# Nanobody contacts with a RelE/ParE family toxin

The target is a type II toxin-antitoxin system RelE/ParE family toxin from Spirochaetales.

Target sequence: MKILWSKDASDDLIEIISFIAERSGKKMARGIYFRIKEKVESVREFPATGRVVPELTSIGITEIHELIEPPWRIFYRIYQNEVRILAVIDGRRNIEEILYRKVIDGKLT

Starting nanobody, numbered sequentially along the chain: EVQLVESGGGLVRAGGSLRLSCAASLRLSEYPLAEMGWFRQDPGKEREFVAAIDWSLGFPSYPDSVKGRFTISKDNARNAVYLQMNNLKPEDTAVYYCAVFHGDFPYKGDAAYWGQGTQVTVSS

This is the structural model for those sequences.
Amino acid sequence: MKILWSKDASDDLIEIISFIAERSGKKMARGIYFRIKEKVESVREFPATGRVVPELTSIGITEIHELIEPPWRIFYRIYQNEVRILAVIDGRRNIEEILYRKVIDGKLT
Amino acid sequence: EVQLVESGGGLVRAGGSLRLSCAASLRLSEYPLAEMGWFRQDPGKEREFVAAIDWSLGFPSYPDSVKGRFTISKDNARNAVYLQMNNLKPEDTAVYYCAVFHGDFPYKGDAAYWGQGTQVTVSS
Repeated sequence: MKILWSKDASDDLIEIISFIAERSGKKMARGIYFRIKEKVESVREFPATGRVVPELTSIGITEIHELIEPPWRIFYRIYQNEVRILAVIDGRRNIEEILYRKVIDGKLT
Repeated sequence: EVQLVESGGGLVRAGGSLRLSCAASLRLSEYPLAEMGWFRQDPGKEREFVAAIDWSLGFPSYPDSVKGRFTISKDNARNAVYLQMNNLKPEDTAVYYCAVFHGDFPYKGDAAYWGQGTQVTVSS
């Protein structure tokens, strides 16, 4: 199973890690970067391991899964030959509002 | 078409050093999580991961077999990566390939682009 990061998810991760590097130093940022990448790697063989996103289920969207590397939530979609990482969002933010905007903008495909 | 141009291979005695270079014709800044790095291969065997660096953040990765001896670095302006190989051993003899990955892990995923390879030979 191939793992692909959307541009938006890539930008999310770069922003998160850059902020941590600025506030907490490069060693901390590197550690978190690899923790997130390894969490994502864990779904390569069993993509359905992540639960369906509760905030999206309430509006009938069941195709989006998530992994949690606290405090971040990692959102992805499963295709026949690939897993596509769609967003990485701090779970303490208003996830519902952020995800609904992404649905409206067509960004969760 | 993207081209990866490797240089710096050659023959060196055990304990010696070499520096490999790889320049890409692709603008890697257009791929925020691109990783660029090096693999090596003995005839008849699978390619072995050697080193990679994240293009945006500059975080290097190495397997234990080369950690402490090899250093990967990047030059964003030249769109290039370098592999400094110190304390070379006969076991490091291989064809070294440059590769670019679009956000996948270098040791698990398929590279988007491969170079043609450069021979490194370490004599005892």

All structures and outcomes here are computed, and none is measured.

## CDR3 and the target strand

Round 1 introduces G103R in CDR3, where the glycine only grazes target Trp5 and Lys37. In this model, the mutation appears to leave binding no better or worse, so the starting design remains the incumbent. The binder shifts, and its Arg103 forms a backbone hydrogen bond with target Trp5. Losing bonds to target Tyr33 and Arg44 may offset that gain.

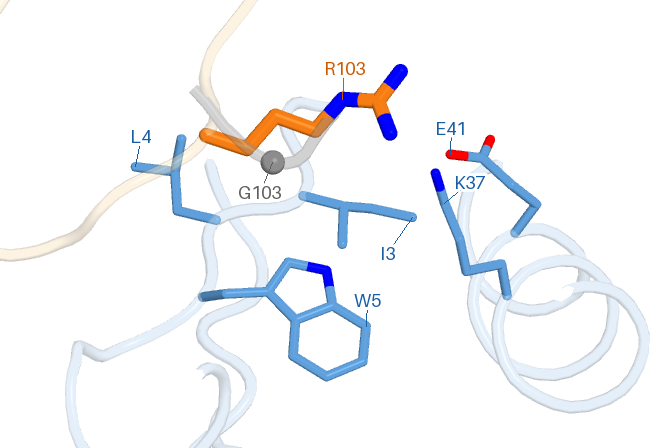
G103R near target Trp5 and Lys37, with the old side chain gray, the new one orange and target residues blue. Only one of the repeated predictions is pictured each time, with dashes for its possible hydrogen bonds; the description keeps to bonds found in a majority of the models.

## CDR2 and the helical face

Round 2 combines P32K+L57A+G109Q. Binder Pro32 rests on target Ser10, Leu57 on target Ile17 and Tyr33, and Gly109 skims target Arg44. One would expect this variant to bind far more weakly than the incumbent. No reliable pose emerges, and although shortening Leu57 could remove hydrophobic contact, no single mutation can be blamed.

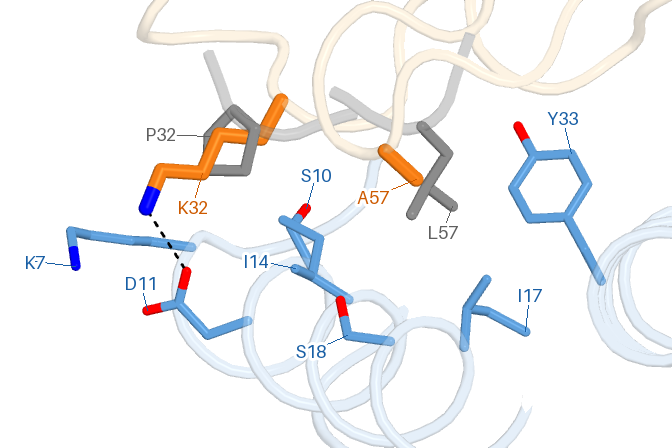
P32K+L57A near target Ser10, Ile17 and Tyr33.

Round 3 tests F59V, replacing a ring that lies against target Ile17, Ala29, Arg30, Tyr33 and Phe34. With F59V in place, predicted engagement is far worse than the incumbent's. The binder cannot be placed with confidence, but valine is plausibly too small to cover this patch.

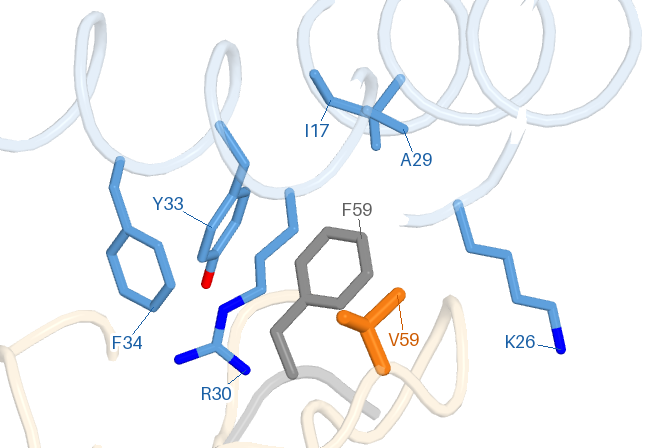
F59V near target Ile17, Arg30, Tyr33 and Phe34.

Round 4, F59Y+G109Y, changes the same ring and the glycine near target Arg44. The variant probably binds worse, according to the prediction. Its pose is uncertain, and either a hydroxyl in a largely nonpolar patch or bulk at binder position 109 could be responsible.

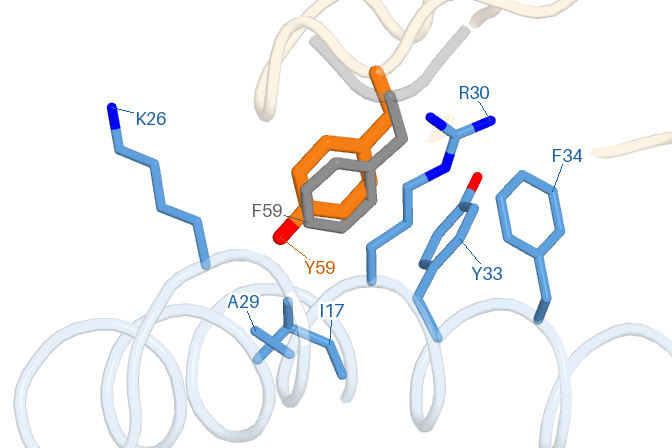
F59Y near target Ala29, Arg30, Tyr33 and Phe34.

Round 5, F59I+P60T, replaces that ring and the adjacent proline, whose backbone hydrogen-bonds to target Arg30. In this model, the pair appears to improve binding, and it is carried forward. Binder Ile59 contacts target Arg30, Tyr33 and Phe34, while Thr60 keeps the backbone bond. Contacts with target Ile14 and Glu38 are lost elsewhere, so the contacts do not explain the gain.

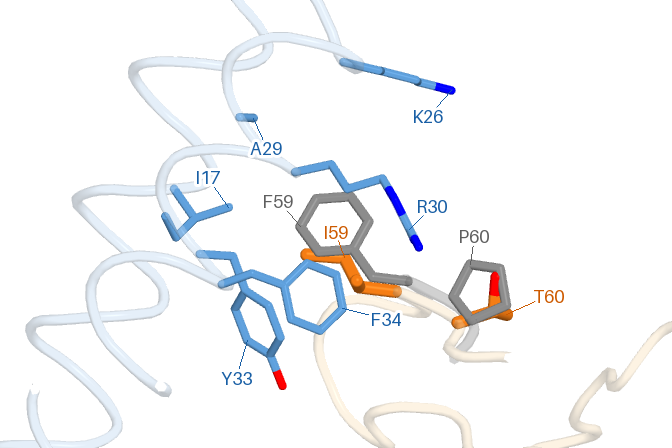
F59I+P60T near target Arg30, Tyr33 and Phe34.

Round 6, I59L+H102M, alters that isoleucine and a CDR3 histidine that brushes target Ile3 and Leu4. One would expect much weaker binding than the incumbent's. Binder Leu59 keeps target Arg30 and Tyr33 but loses Phe34, Met102 finds no stable partner, and binder Phe105 leaves target Glu41. Branching at position 59 may matter, although H102M confounds the comparison.

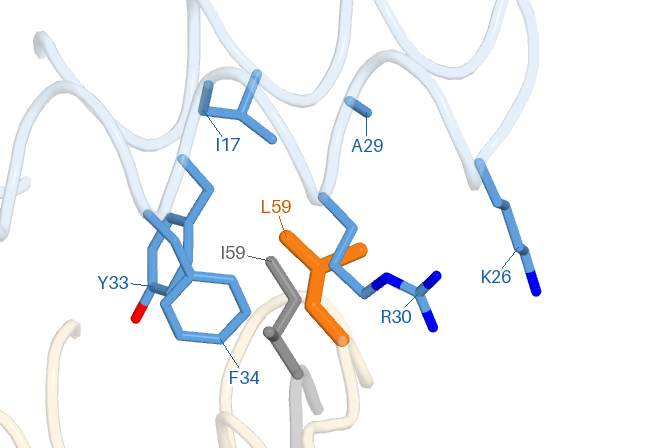
I59L near target Arg30, Tyr33 and Phe34.

Round 7 tests D54G+S61I. Binder Asp54 touches and hydrogen-bonds to target Tyr33, and Ser61 just reaches target Arg30 and Phe34. With both mutations in place, the target is predicted to be engaged about as well as by the incumbent, which stays. Binder Gly54 makes no steady contact, but Ile61 meets target Phe34 and binder Leu33 regains target Ile14, perhaps in compensation.

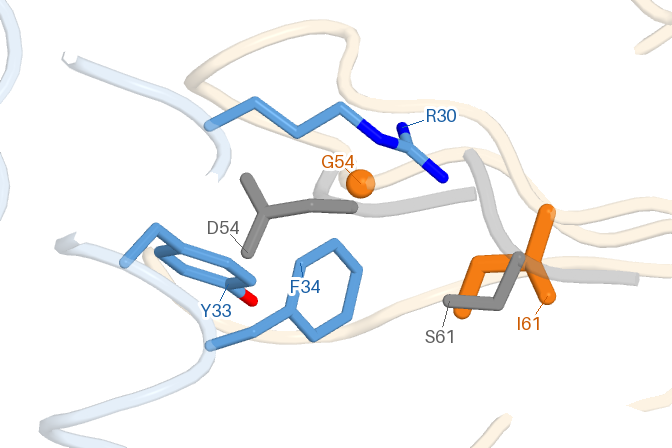
D54G+S61I near target Arg30, Tyr33 and Phe34.

## CDR1 and the neighbouring loops

Round 8, P32Y+E35W, replaces the proline on target Ser10 and a glutamate that hydrogen-bonds to target Tyr33 and pairs with Lys37. The modelled variant probably binds far worse. No dependable pose results. Two bulky rings may crowd the interface, and tryptophan cannot keep the salt bridge.

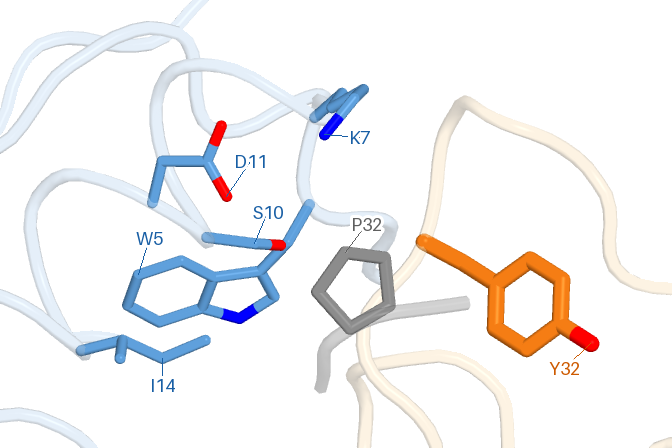
P32Y, laid onto the earlier design's pose, near target Trp5, Lys7 and Ser10.

Round 9, I59V, shortens the side chain lying on target Arg30, Tyr33 and Phe34. In this model, it appears to leave the binder far worse at binding. The pose is unresolved, but agreement with round 3 suggests that valine is too short here, whether proline or threonine follows it.

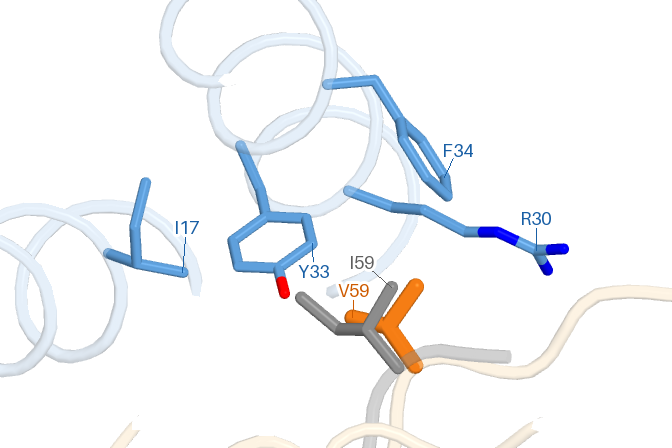
I59V near target Ile17, Arg30, Tyr33 and Phe34.

Round 10 combines S61F+D104R. Binder Ser61 lies at the edge of target Arg30 and Phe34, while Asp104 bonds to the backbone of target Ile3 and forms a salt bridge with Arg44. One would expect this variant to bind far more weakly than the incumbent. Its placement is unreliable. Repulsion from target Arg44 is a plausible cause, though the added ring may contribute.

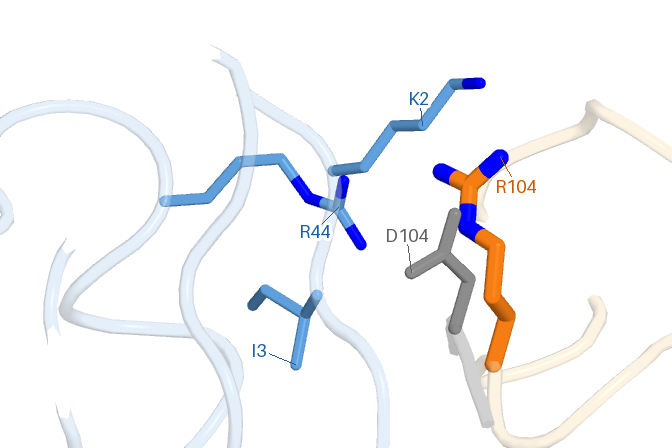
D104R near target Lys2, Ile3 and Arg44.

Round 11 introduces L33M, where the leucine contacts target Trp5 and Leu13. With L33M in place, computed engagement is better than the incumbent's, and the mutation is kept. Binder Met33 retains both partners and adds target Ser10 and Lys37, while binder Pro32 gains target Ser6. The longer, flexible side chain probably follows this surface more closely.

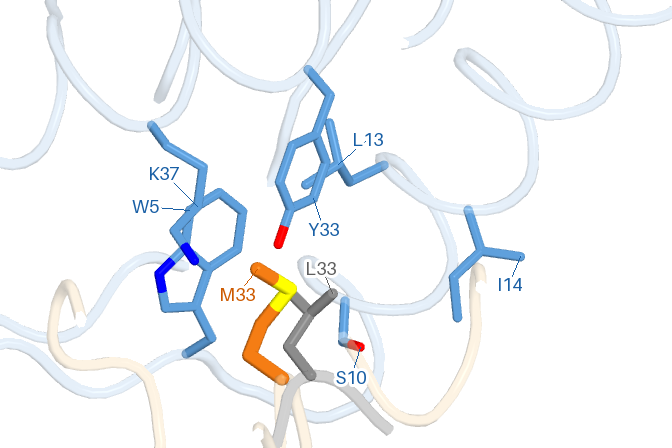
L33M near target Trp5, Ser10, Leu13 and Lys37.

Round 12, S61E+G103Q, changes the serine bordering target Arg30 and Phe34 and the glycine bordering target Ile3 and Trp5. By prediction, the variant probably binds far worse. Without a trustworthy pose the cause is unclear, though either larger side chain might be hard to accommodate.

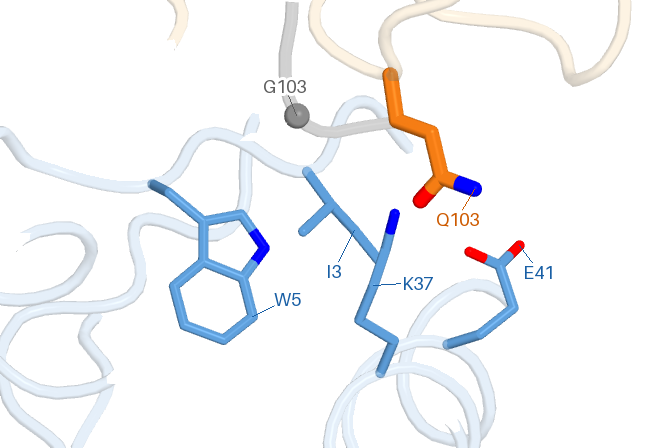
G103Q near target Ile3, Trp5 and Lys37.

Round 13 tests P32A+D54S+L57D. The proline touches target Trp5, Ser6 and Lys7, the aspartate bonds to target Tyr33, and the leucine covers target Ile14, Ile17 and Tyr33. In this model, the combination appears to weaken binding greatly. No clear pose is found. A charge against the isoleucines is a likely cost, but it is not tested alone.

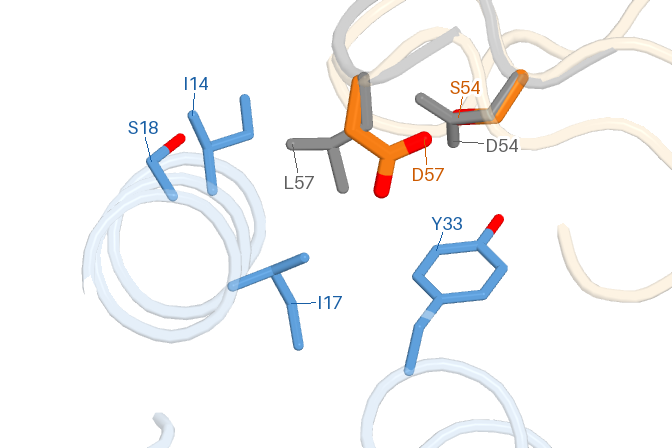
D54S+L57D, laid onto the earlier design's pose, near target Ile14, Ile17 and Tyr33.

## The strand edge and the charged helix residues

Round 14, G103N, replaces only the glycine that lightly touches target Ile3 and Trp5. One would expect weaker binding than the incumbent's. Binder Asn103 meets target Leu4, while binder Pro32 trades target Ser6 and Lys7 for Ser10. The added side chain may disturb how CDR1 sits.

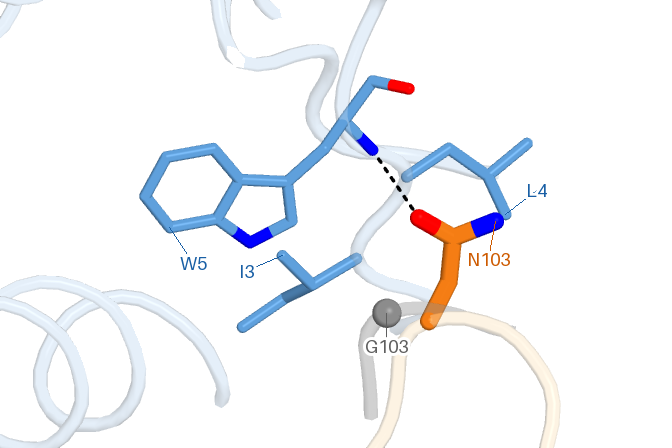
G103N near target Ile3, Leu4 and Trp5.

Round 15, S56R+H102W, replaces a serine against target Ile14 and the histidine skimming target Ile3 and Leu4. With this pair in place, the target is predicted to be engaged better, and the variant becomes the incumbent. Binder Arg56 keeps target Ile14, hydrogen-bonds to Ser10 and forms a salt bridge with Asp11, whereas binder Trp102 stays marginal. Other CDR3 contacts rearrange, and binder Glu35 loses its bond to target Tyr33. The new polar contacts may help, but the two mutations are not separated.

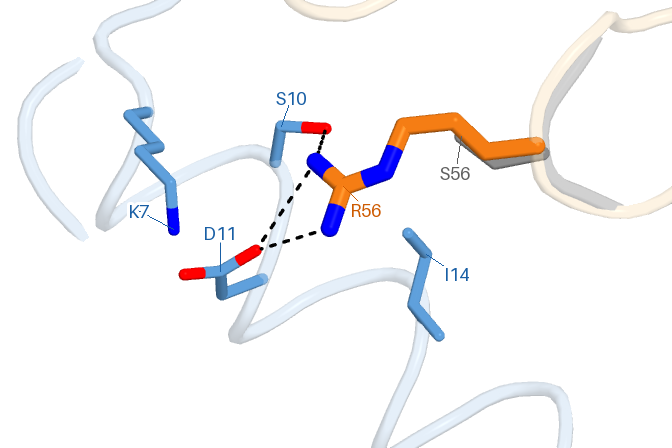
S56R near target Ser10, Asp11 and Ile14.

Round 16 combines W102N+F105T+Y107T. The tryptophan grazes target Ile3 and Trp5, and the phenylalanine makes a backbone hydrogen bond to target Lys37. The tyrosine bonds to the backbone of target Phe34 and lies on Lys37, Glu38 and Glu41. The modelled variant probably binds better, and all three mutations are kept. Binder Thr105 touches and hydrogen-bonds to target Glu41, while binder Asn102 remains peripheral and Thr107 has no steady partner. Binder Pro32, Ser61 and Asp104 gain contacts with target Ser10, Phe34 and Ile3, respectively, suggesting that a slimmer CDR3 seats more closely.

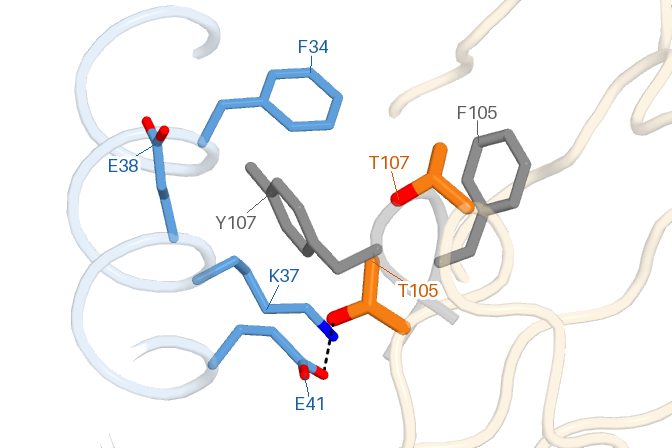
F105T+Y107T near target Lys37, Glu38 and Glu41.

Round 17, G103R+T105Y, changes the glycine beside target Ile3, Trp5 and Lys37 and the threonine on target Glu41. In this model, the pair appears to leave binding worse than the incumbent's. The pose shifts, both new residues form backbone bonds with target Trp5, and the tyrosine also contacts target Leu4 and hydrogen-bonds to Arg84. Binder Pro32 loses target Ser6, Lys7 and Ser10, which may outweigh those gains.

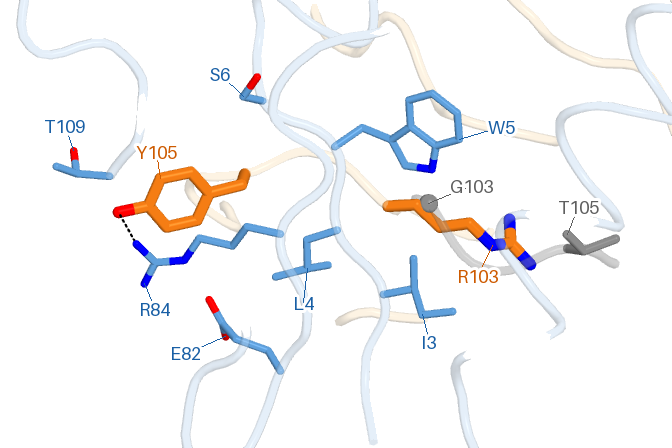
G103R+T105Y near target Leu4, Trp5 and Arg84, with the old binder laid onto the new pose.

## The whole interface

The best design comes from round 16 and is predicted to bind far better than the start, with a confidently modelled interface. It carries L33M+S56R+F59I+P60T+H102N+F105T+Y107T.

Final sequence: EVQLVESGGGLVRAGGSLRLSCAASLRLSEYPMAEMGWFRQDPGKEREFVAAIDWRLGITSYPDSVKGRFTISKDNARNAVYLQMNNLKPEDTAVYYCAVFNGDTPTKGDAAYWGQGTQVTVSS

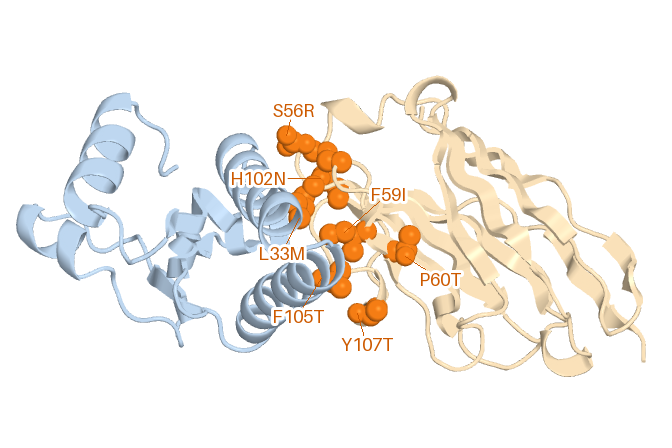
The final complex, with the target pale blue, the binder pale orange and side chains that differ from the start as orange spheres.

The predictions favor a closely fitted hydrophobic centre: flexible Met33 on target Trp5, Leu13 and Lys37, Leu57 on target Ile14, Ile17 and Tyr33, and Ile59 on target Arg30, Tyr33 and Phe34. Of the retained mutations, only L33M is tested alone, and Ile59 arrives together with Thr60.

Around this centre they favor complementary polar groups. Binder Glu35, Arg56 and Asp104 pair with target Lys37, Asp11 and Arg44, respectively. Binder Asp54 and Thr105 hydrogen-bond to target Tyr33 and Glu41, and binder Pro32 sits against target Ser6, Lys7 and Ser10.

The predictions most clearly disfavor valine at binder position 59 and asparagine at 103, where no variant improves on glycine. Less certainly, because other mutations accompany them, they disfavor leucine or tyrosine at 59, a small or charged residue at 57, replacing Pro32, and removing the acids at 35 or 104.